Student: The target is a rubrerythrin diiron-binding domain-containing protein from Eubacteriales.

Target sequence: MGSATLESIIKIAISIEEKGSKFYALMATRSVNDKIKSIFERLSREELEHKAAFEKLLRYEIENSNEGNITEKEAKLLDSFVKTGVFHQMKTVEDSPVEGPMEALALGILAEKDAILLYQGIYNQASSQVVKDMMSRLLEEEKMHLVELRESMEDMER

Starting minibinder: MTEEELFELYEEFRKFAIKWAKENGKISPDIDDDVDIPPTAVLILFIQIKAKGLLPDFFDSLN

This is the structural model for those sequences.
């Protein structure tokens, strides 16, 4: 996977983590259940840590980049992923109407699944051990978010 | 490119990627080529298509 391709994907990941953090922060302010509120507050902070990790990786990639051979057409296609805002339409968008804590947990679960899919895809295609190690760490953390959200749903159903 | 032109390019790629995925047994052939799938799924298909050297086929399809 070329350096210009990786840079673009990292920018997308930064946007995903930022929207995830904002979503969880909003859900925390709406929660009347202290346990659920506390979970959302922590997940919001952890998503910001993930965003910061991707921002650090982006700076490293820019500083150590060897420009890969991408055509002008490929660059425009990558630009369409990064600049059109299409990832702002993911289900973790903060503007989505959410009518209760079960719906908030369900939306969080979908967001975590989307992040896991992306980071697994990056891991599977990466040739750099630096990228693989980072994806492996973030995958583990996103899977823990998924488990915690599912456990919270189960607790509410009891 | 304008934001509208970039979105159209994205949409054309999404359709190509779905067709490719159907032809390669990654999703059901009964799924409409115009189905709305999450952008994360489209990006994963982009990675796979690029890894197989098939981006020129996509660009050729736009002519």
């Amino acid at each position: 996977m070329g350096s210009a391709t990786l840079e673009s994907i990292i920018k997308i990941a930064i946007s995903i983590e930022e929207k995830g953090s904002k979503f969880y922060a909003l859900m925390a302010t709406r929660s009347v259940n202290d346990k659920i509120k506390s979970i959302f507050e922590r997940l919001s902070r952890e998503e910001l840590e993930h965003k910061a990790a991707f921002e650090k990786l982006l700076r490293y990639e820019i500083e150590n980049s060897n420009e890969g051979n991408i055509t002008e057409k490929e660059a425009k296609l990558l630009d369409s992923f990064v600049k059109t805002g299409v990832f702002h339409q993911m289900k973790t968008v903060e503007d989505s109407p959410v009518e209760g804590p079960m719906e908030a947990l369900a939306l969080g679960i979908l967001a975590e699944k989307d992040a896991i899919l992306l980071y697994q895809g990056i891991y599977n295609q990466a040739s750099s051990q630096v990228v693989k190690d980072m994806m492996s760490r973030l995958l583990e953390e996103e899977k823990m978010h998924l488990v915690e959200l599912r456990e919270s749903m189960e607790d509410m159903e009891r | 490119m304008t934001e509208e032109e970039l979105f159209e390019l994205y949409e054309e790629f999404r359709k190509f990627a779905i067709k490719w995925a159907k032809e390669n047994g990654k999703i059901s052939p009964d799924i409409d080529d115009d189905v709305d799938i999450p952008p994360t799924a489209v990006l994963i298909l982009f990675i796979q298509i690029k890894a197989k050297g098939l981006l020129p086929d996509f660009f050729d399809s736009l002519n």

Tutor: None of these binders has been made or tested, so every structure and outcome is a computed prediction.

Student: Would Y10E in the binder loosen its hold on the target?

Tutor: Yes, the predicted hold weakens. Tyr10, in the binder's first helix, lies against the target's Phe81 and Val86. Glutamate keeps Phe81 and reaches Ser80 and Thr84 but loses Val86, and a charge probably suits this greasy patch poorly.

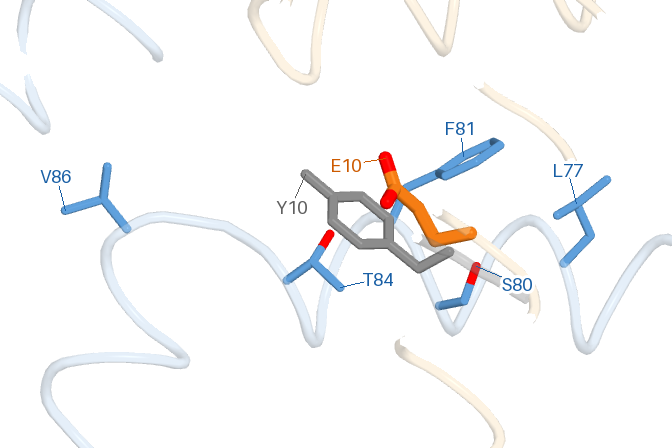
Y10E near the target's Phe81 and Val86, with the old side chain gray, the new one orange and target residues blue. Here and below, any dashes link polar atoms that lie close in one sampled model; the discussion ignores those that don't recur across predictions.

Student: Which way does L43F shift affinity?

Tutor: Downward, in the prediction. Leu43, in the binder's second helix, nestles among the target's Ile9, Ile12, Phe81, Phe87 and Leu118. Phenylalanine loses Phe87, as does the binder's Pro39, so the ring may fit less neatly.

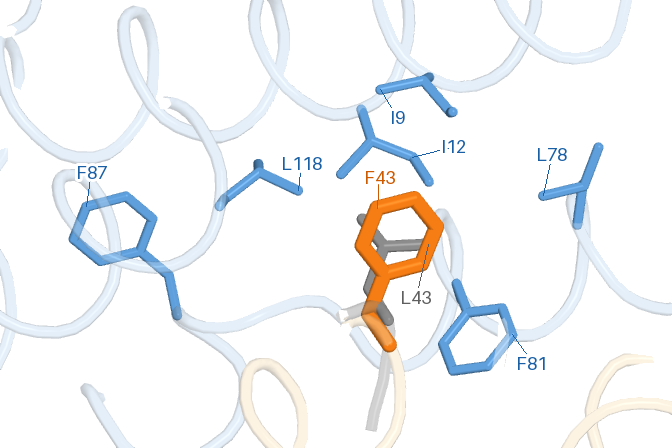
L43F among the target's Ile9, Ile12, Phe81, Phe87 and Leu118.

Student: What would you anticipate from K50I with F58Y?

Tutor: A large predicted decline. The binder's Lys50 forms a salt bridge with the target's Glu74, whereas isoleucine only meets the target's Thr5. In the binder's third helix, Tyr58 just grazes the target's Leu77, where phenylalanine sat firmly. Either loss could be responsible.

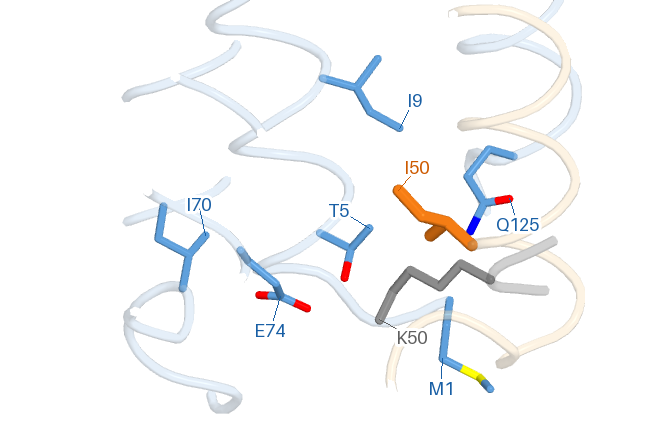
K50I near the target's Thr5 and Glu74.

Student: Could P38S with I47M boost binding?

Tutor: Yes, predicted binding improves, and this candidate becomes the running best. Binder loop position 38 only brushes the target's Asp114 before and after. Met47 keeps isoleucine's contacts with the target's Ile9 and Gln125 and adds Met1, Gly121 and Ile122. Its flexible reach may explain the gain, though neither mutation is tried alone.

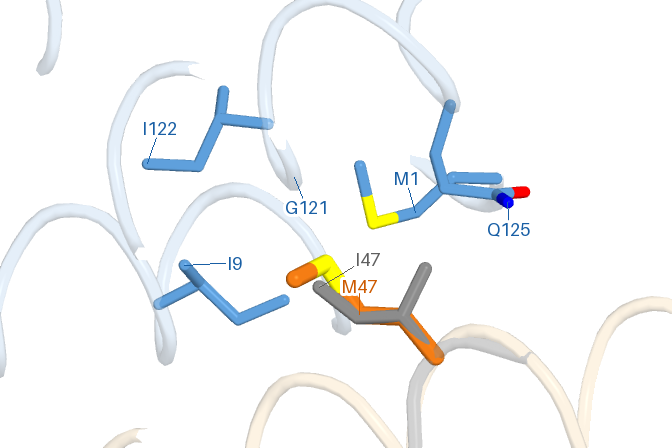
I47M beside the target's Met1, Ile9, Gly121, Ile122 and Gln125.

Student: How does predicted affinity change with T40I and L43W?

Tutor: It holds about steady, so the running best stays. Ile40 gives up threonine's hydrogen bond to the target's Asp114 and its contact with Leu118, but reaches Met90. Trp43 keeps the target's Ile9 and Phe81 while losing Ile12 and Leu118. The contacts don't explain why these losses cost so little.

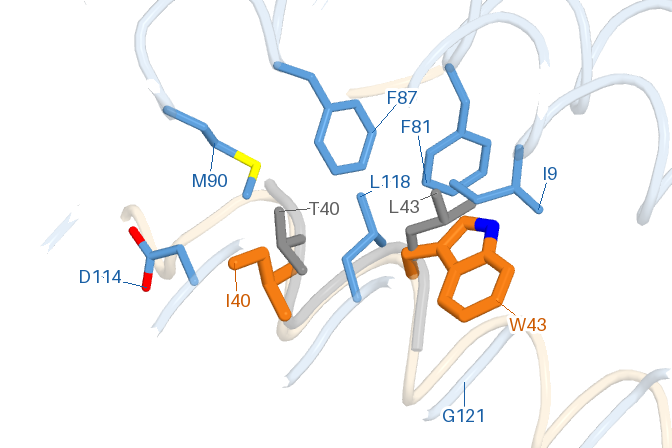
L43W and T40I with the target's Ile9, Phe81, Met90, Asp114 and Leu118.

Student: Would the binder bind better or worse after P39L and V42W?

Tutor: Far worse, by prediction. The binder's Pro39 rests on the target's Val86 and Phe87, and leucine trades Phe87 for Ile12, Ile16 and Phe81. Trp42 meets the target's Phe81 as valine did, but the binder's Leu43 loses that contact. The added bulk may crowd this end of the second helix.

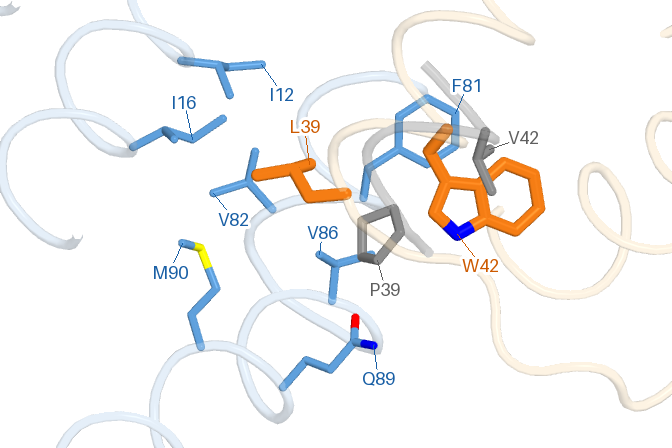
P39L and V42W near the target's Ile12, Ile16, Phe81 and Val86.

Student: Would F59D compromise the hold?

Tutor: Yes, the modelled hold slackens. The binder's Phe59 covers the target's Lys73, Glu74 and Leu77. Aspartate instead forms a salt bridge with the target's Lys76, and the binder's Phe58 also leaves Leu77. An exposed charge pair apparently cannot replace that nonpolar cover.

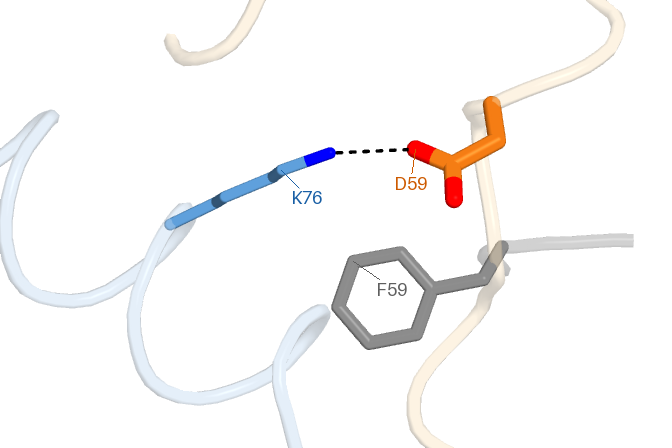
F59D and the target's Lys76, with the old binder laid onto the new pose.

Student: In which direction does F13Y move affinity?

Tutor: Predicted affinity drops. Both rings, in the binder's first helix, touch the target's Leu77 and Phe81, so the contacts offer no explanation. Perhaps the hydroxyl is costly to bury in nonpolar surroundings.

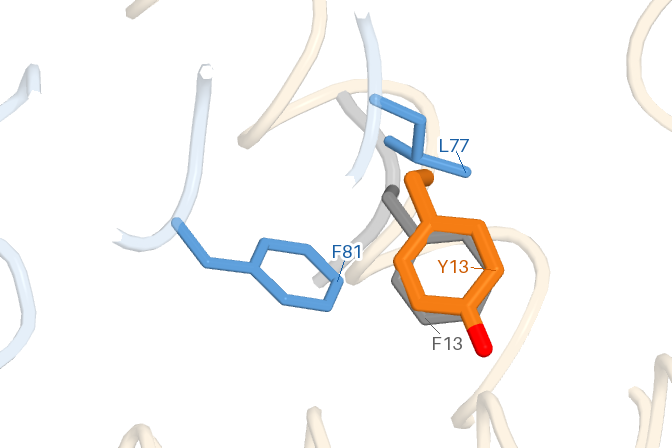
F13Y against the target's Leu77 and Phe81.

Student: What would you expect from T40V with I44V?

Tutor: A predicted improvement, and both mutations enter the running best. Val40 loses the hydrogen bond to the target's Asp114 but still touches it and Leu118, and adds Leu117. Val44 meets Leu117 just as isoleucine did. Swapping threonine's hydroxyl for a methyl plausibly suits these leucines, although the pair shares the credit.

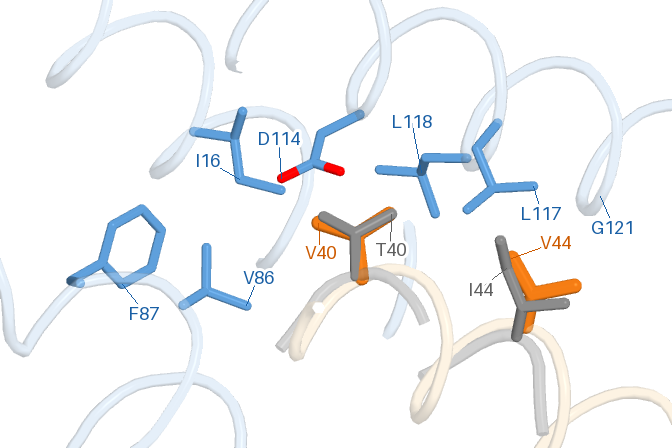
T40V and I44V beside the target's Asp114, Leu117 and Leu118.

Student: Might Y10D strengthen binding?

Tutor: No, it is predicted to weaken it. The binder's Tyr10 leans on the target's Phe81, while the short aspartate only skims Ser80, Phe81 and Thr84. As with glutamate, an acid seems a poor substitute for the ring.

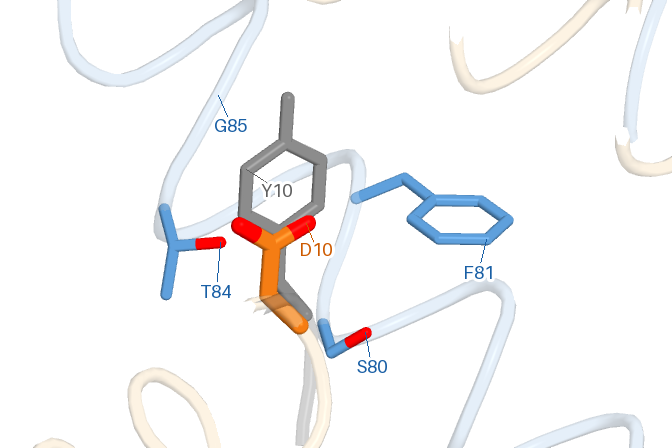
Y10D near the target's Ser80, Phe81 and Thr84.

Student: Describe the effect of A51L and F58L on affinity.

Tutor: Predicted affinity falls sharply. Leu51 presses against the target's Gln125, which alanine hardly reached. Leu58, however, loses phenylalanine's contact with the target's Leu77, and the binder's Phe13 slips off Phe81. Losing the ring may matter, but Leu51 could also contribute.

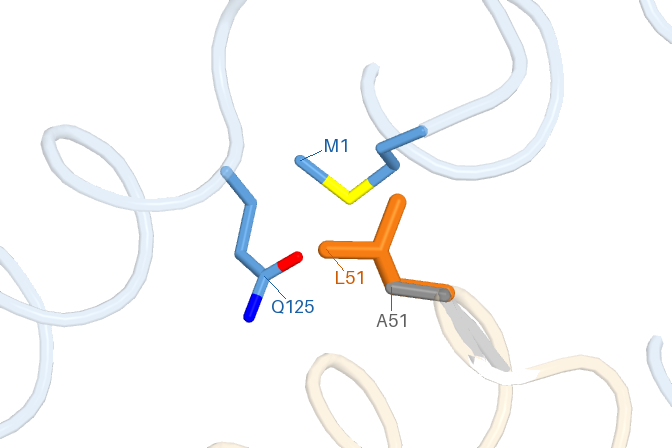
A51L beside the target's Met1 and Gln125.

Student: Is binding better or worse with M47F and K50F?

Tutor: Much worse, the predictions say. Phe47 keeps most of methionine's contacts, exchanging the target's Ile122 for Gln125. Phe50 still touches the target's Glu74 but cannot form lysine's salt bridge, and it loses Thr5. The missing charge is a plausible cause, though not an isolated one.

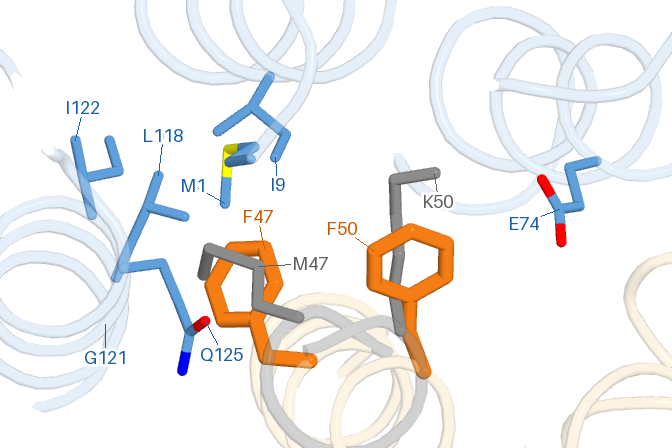
M47F and K50F near the target's Ile9, Glu74, Ile122 and Gln125.

Student: Would L9A with V40A weaken the grip?

Tutor: Yes, the predicted grip weakens greatly. The binder's Leu9 lies against the target's Lys76 and Leu77, while alanine makes only glancing contact with Leu77 and Ser80. Ala40 keeps the target's Asp114 but loses Leu117 and Leu118. Together they probably leave nonpolar surface uncovered.

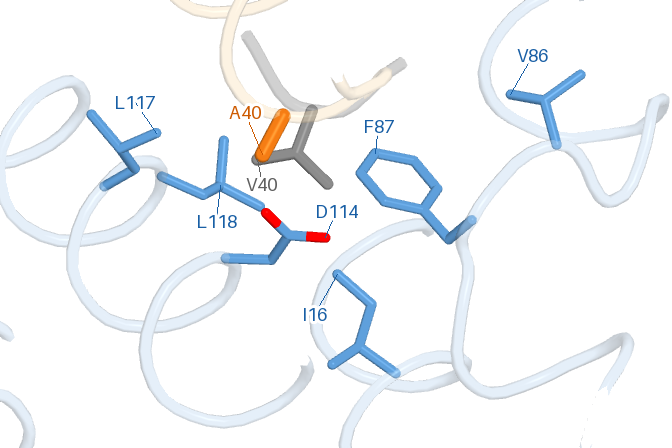
V40A near the target's Asp114, Leu117 and Leu118.

Student: Which way do L6H and M47S push affinity?

Tutor: Down, as computed. In the binder's first helix, His6 keeps leucine's contacts with the target's Ser80 and Lys83, adding Asp79 and a hydrogen bond to Ser80. Ser47 hydrogen-bonds to the target's Gln125 but abandons Met1, Ile9, Gly121 and Ile122. That lost packing may outweigh the polar gains.

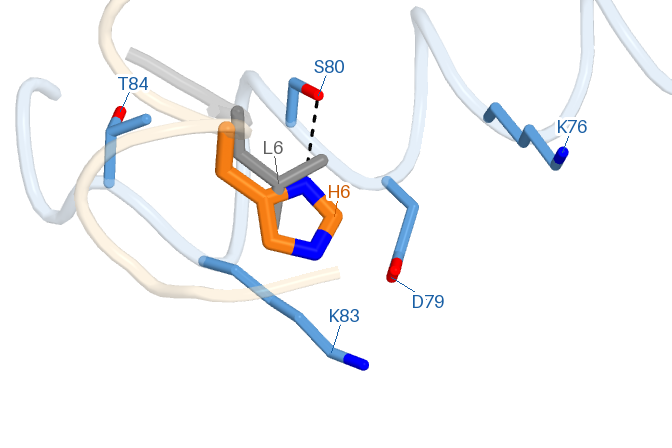
L6H beside the target's Asp79, Ser80 and Lys83.

Student: And what would you anticipate from A41S?

Tutor: Essentially no predicted change, and it is not kept. Alanine and serine alike only graze the target's Leu117, so this second-helix position seems peripheral.

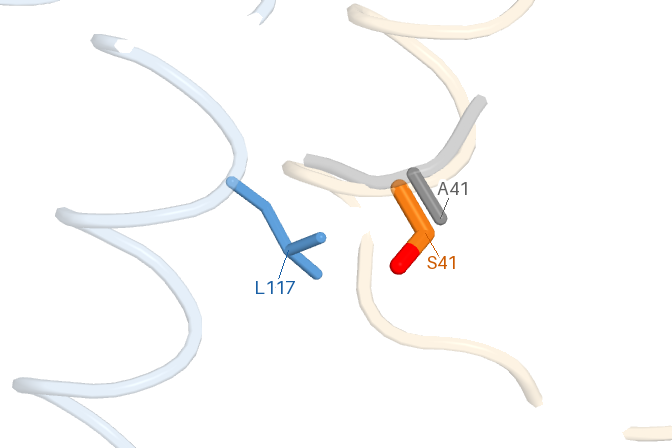
A41S near the target's Leu117.

Student: Could F59M enhance binding?

Tutor: No, predicted binding declines. Methionine retains the target's Lys73 and Leu77 but loses Glu74. With the aspartate result, this suggests that binder position 59 benefits from a broad ring as well as nonpolar character.

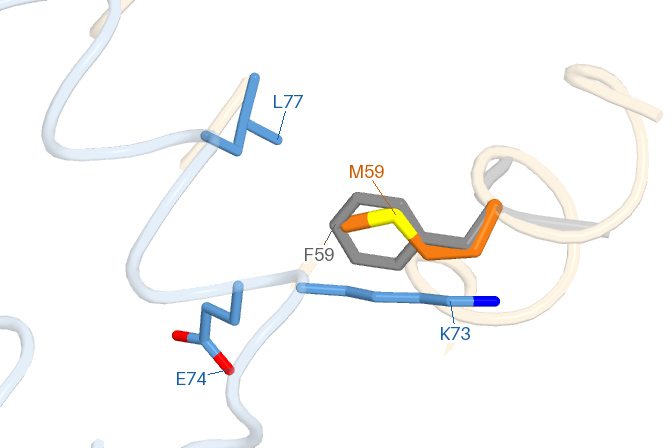
F59M against the target's Lys73, Glu74 and Leu77.

Student: What happens to affinity with F13Y and K50Q?

Tutor: It is predicted to fall. Tyr13 again keeps the target's Leu77 and Phe81. Gln50 hydrogen-bonds to the target's Thr5 but gives up the salt bridge to Glu74. Since F13Y is unfavorable alone, glutamine's share is uncertain.

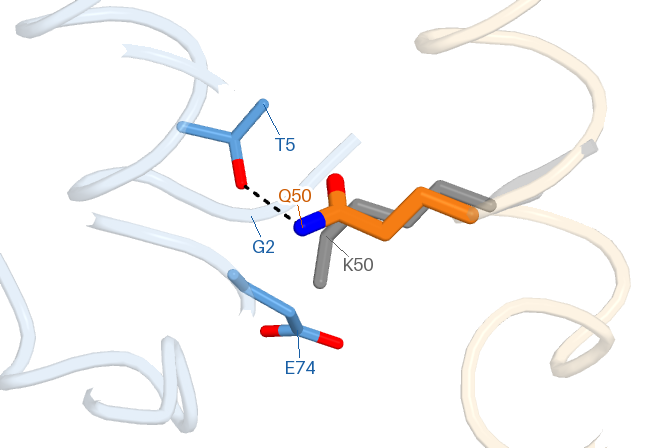
K50Q near the target's Thr5 and Glu74.

Student: Would the binder do better or worse after L6Y?

Tutor: Better in the prediction, so it becomes the running best. Tyrosine keeps leucine's contacts with the target's Ser80 and Lys83 and extends to Lys76 and Asp79. A broad ring with a polar tip probably suits this polar stretch of helix, where it can lie along the lysines' carbon chains.

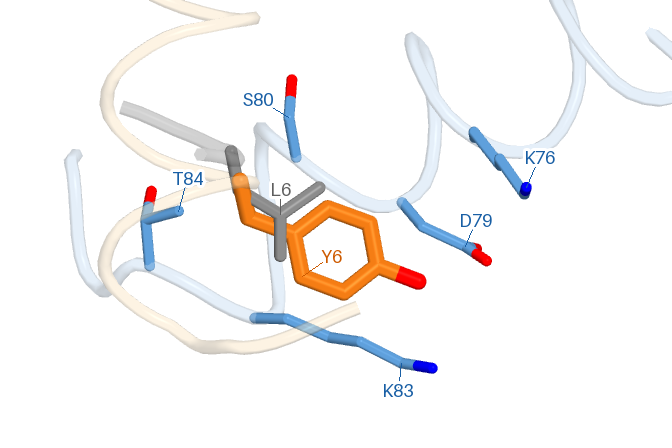
L6Y against the target's Lys76, Asp79, Ser80 and Lys83.

Student: Which design is best overall?

Tutor: That last candidate, carrying L6Y, P38S, T40V, I44V and I47M. It is predicted to bind far better than the start, with a confidently modelled interface.

Final sequence: MTEEEYFELYEEFRKFAIKWAKENGKISPDIDDDVDISPVAVLVLFMQIKAKGLLPDFFDSLN

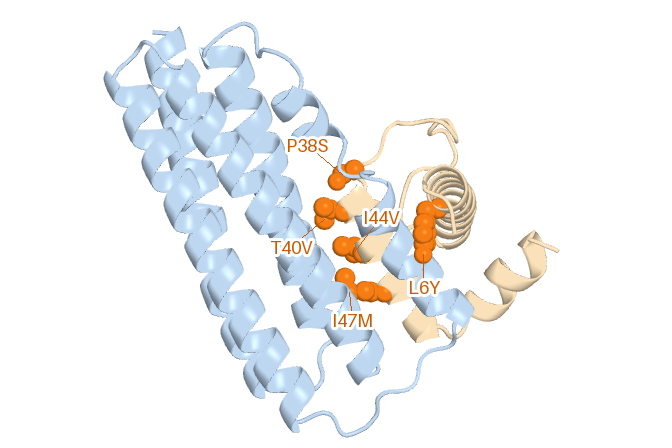
The whole final complex, with the target pale blue, the binder pale orange and side chains that differ from the start as orange spheres.

Student: So what does this target want from a binder?

Tutor: The predictions favor close nonpolar cover of the target's Leu77, Phe81 and Val86, supplied by the binder's Leu9, Tyr10, Phe13, Phe58 and Phe59, with Tyr6 on the polar rim. Single mutations support the rings at 6, 10, 13 and 59.

Along the binder's second helix, they favor compact Pro39 and Val42, leucine at 43 against the target's Ile9 and Ile12, valines at 40 and 44 by its Leu117, and methionine at 47 reaching its Gly121 and Ile122. The binder's Lys50 pairs with the target's Glu74, and every candidate lacking it fares worse. Most of this evidence comes from paired mutations, so it is less certain.

The predictions disfavor acids at binder positions 10 and 59, a hydroxyl on ring 13, added bulk at 39 and 42 together, and trimming 9 and 40 together to alanine. New hydrogen bonds or salt bridges do not appear to repay lost nonpolar packing.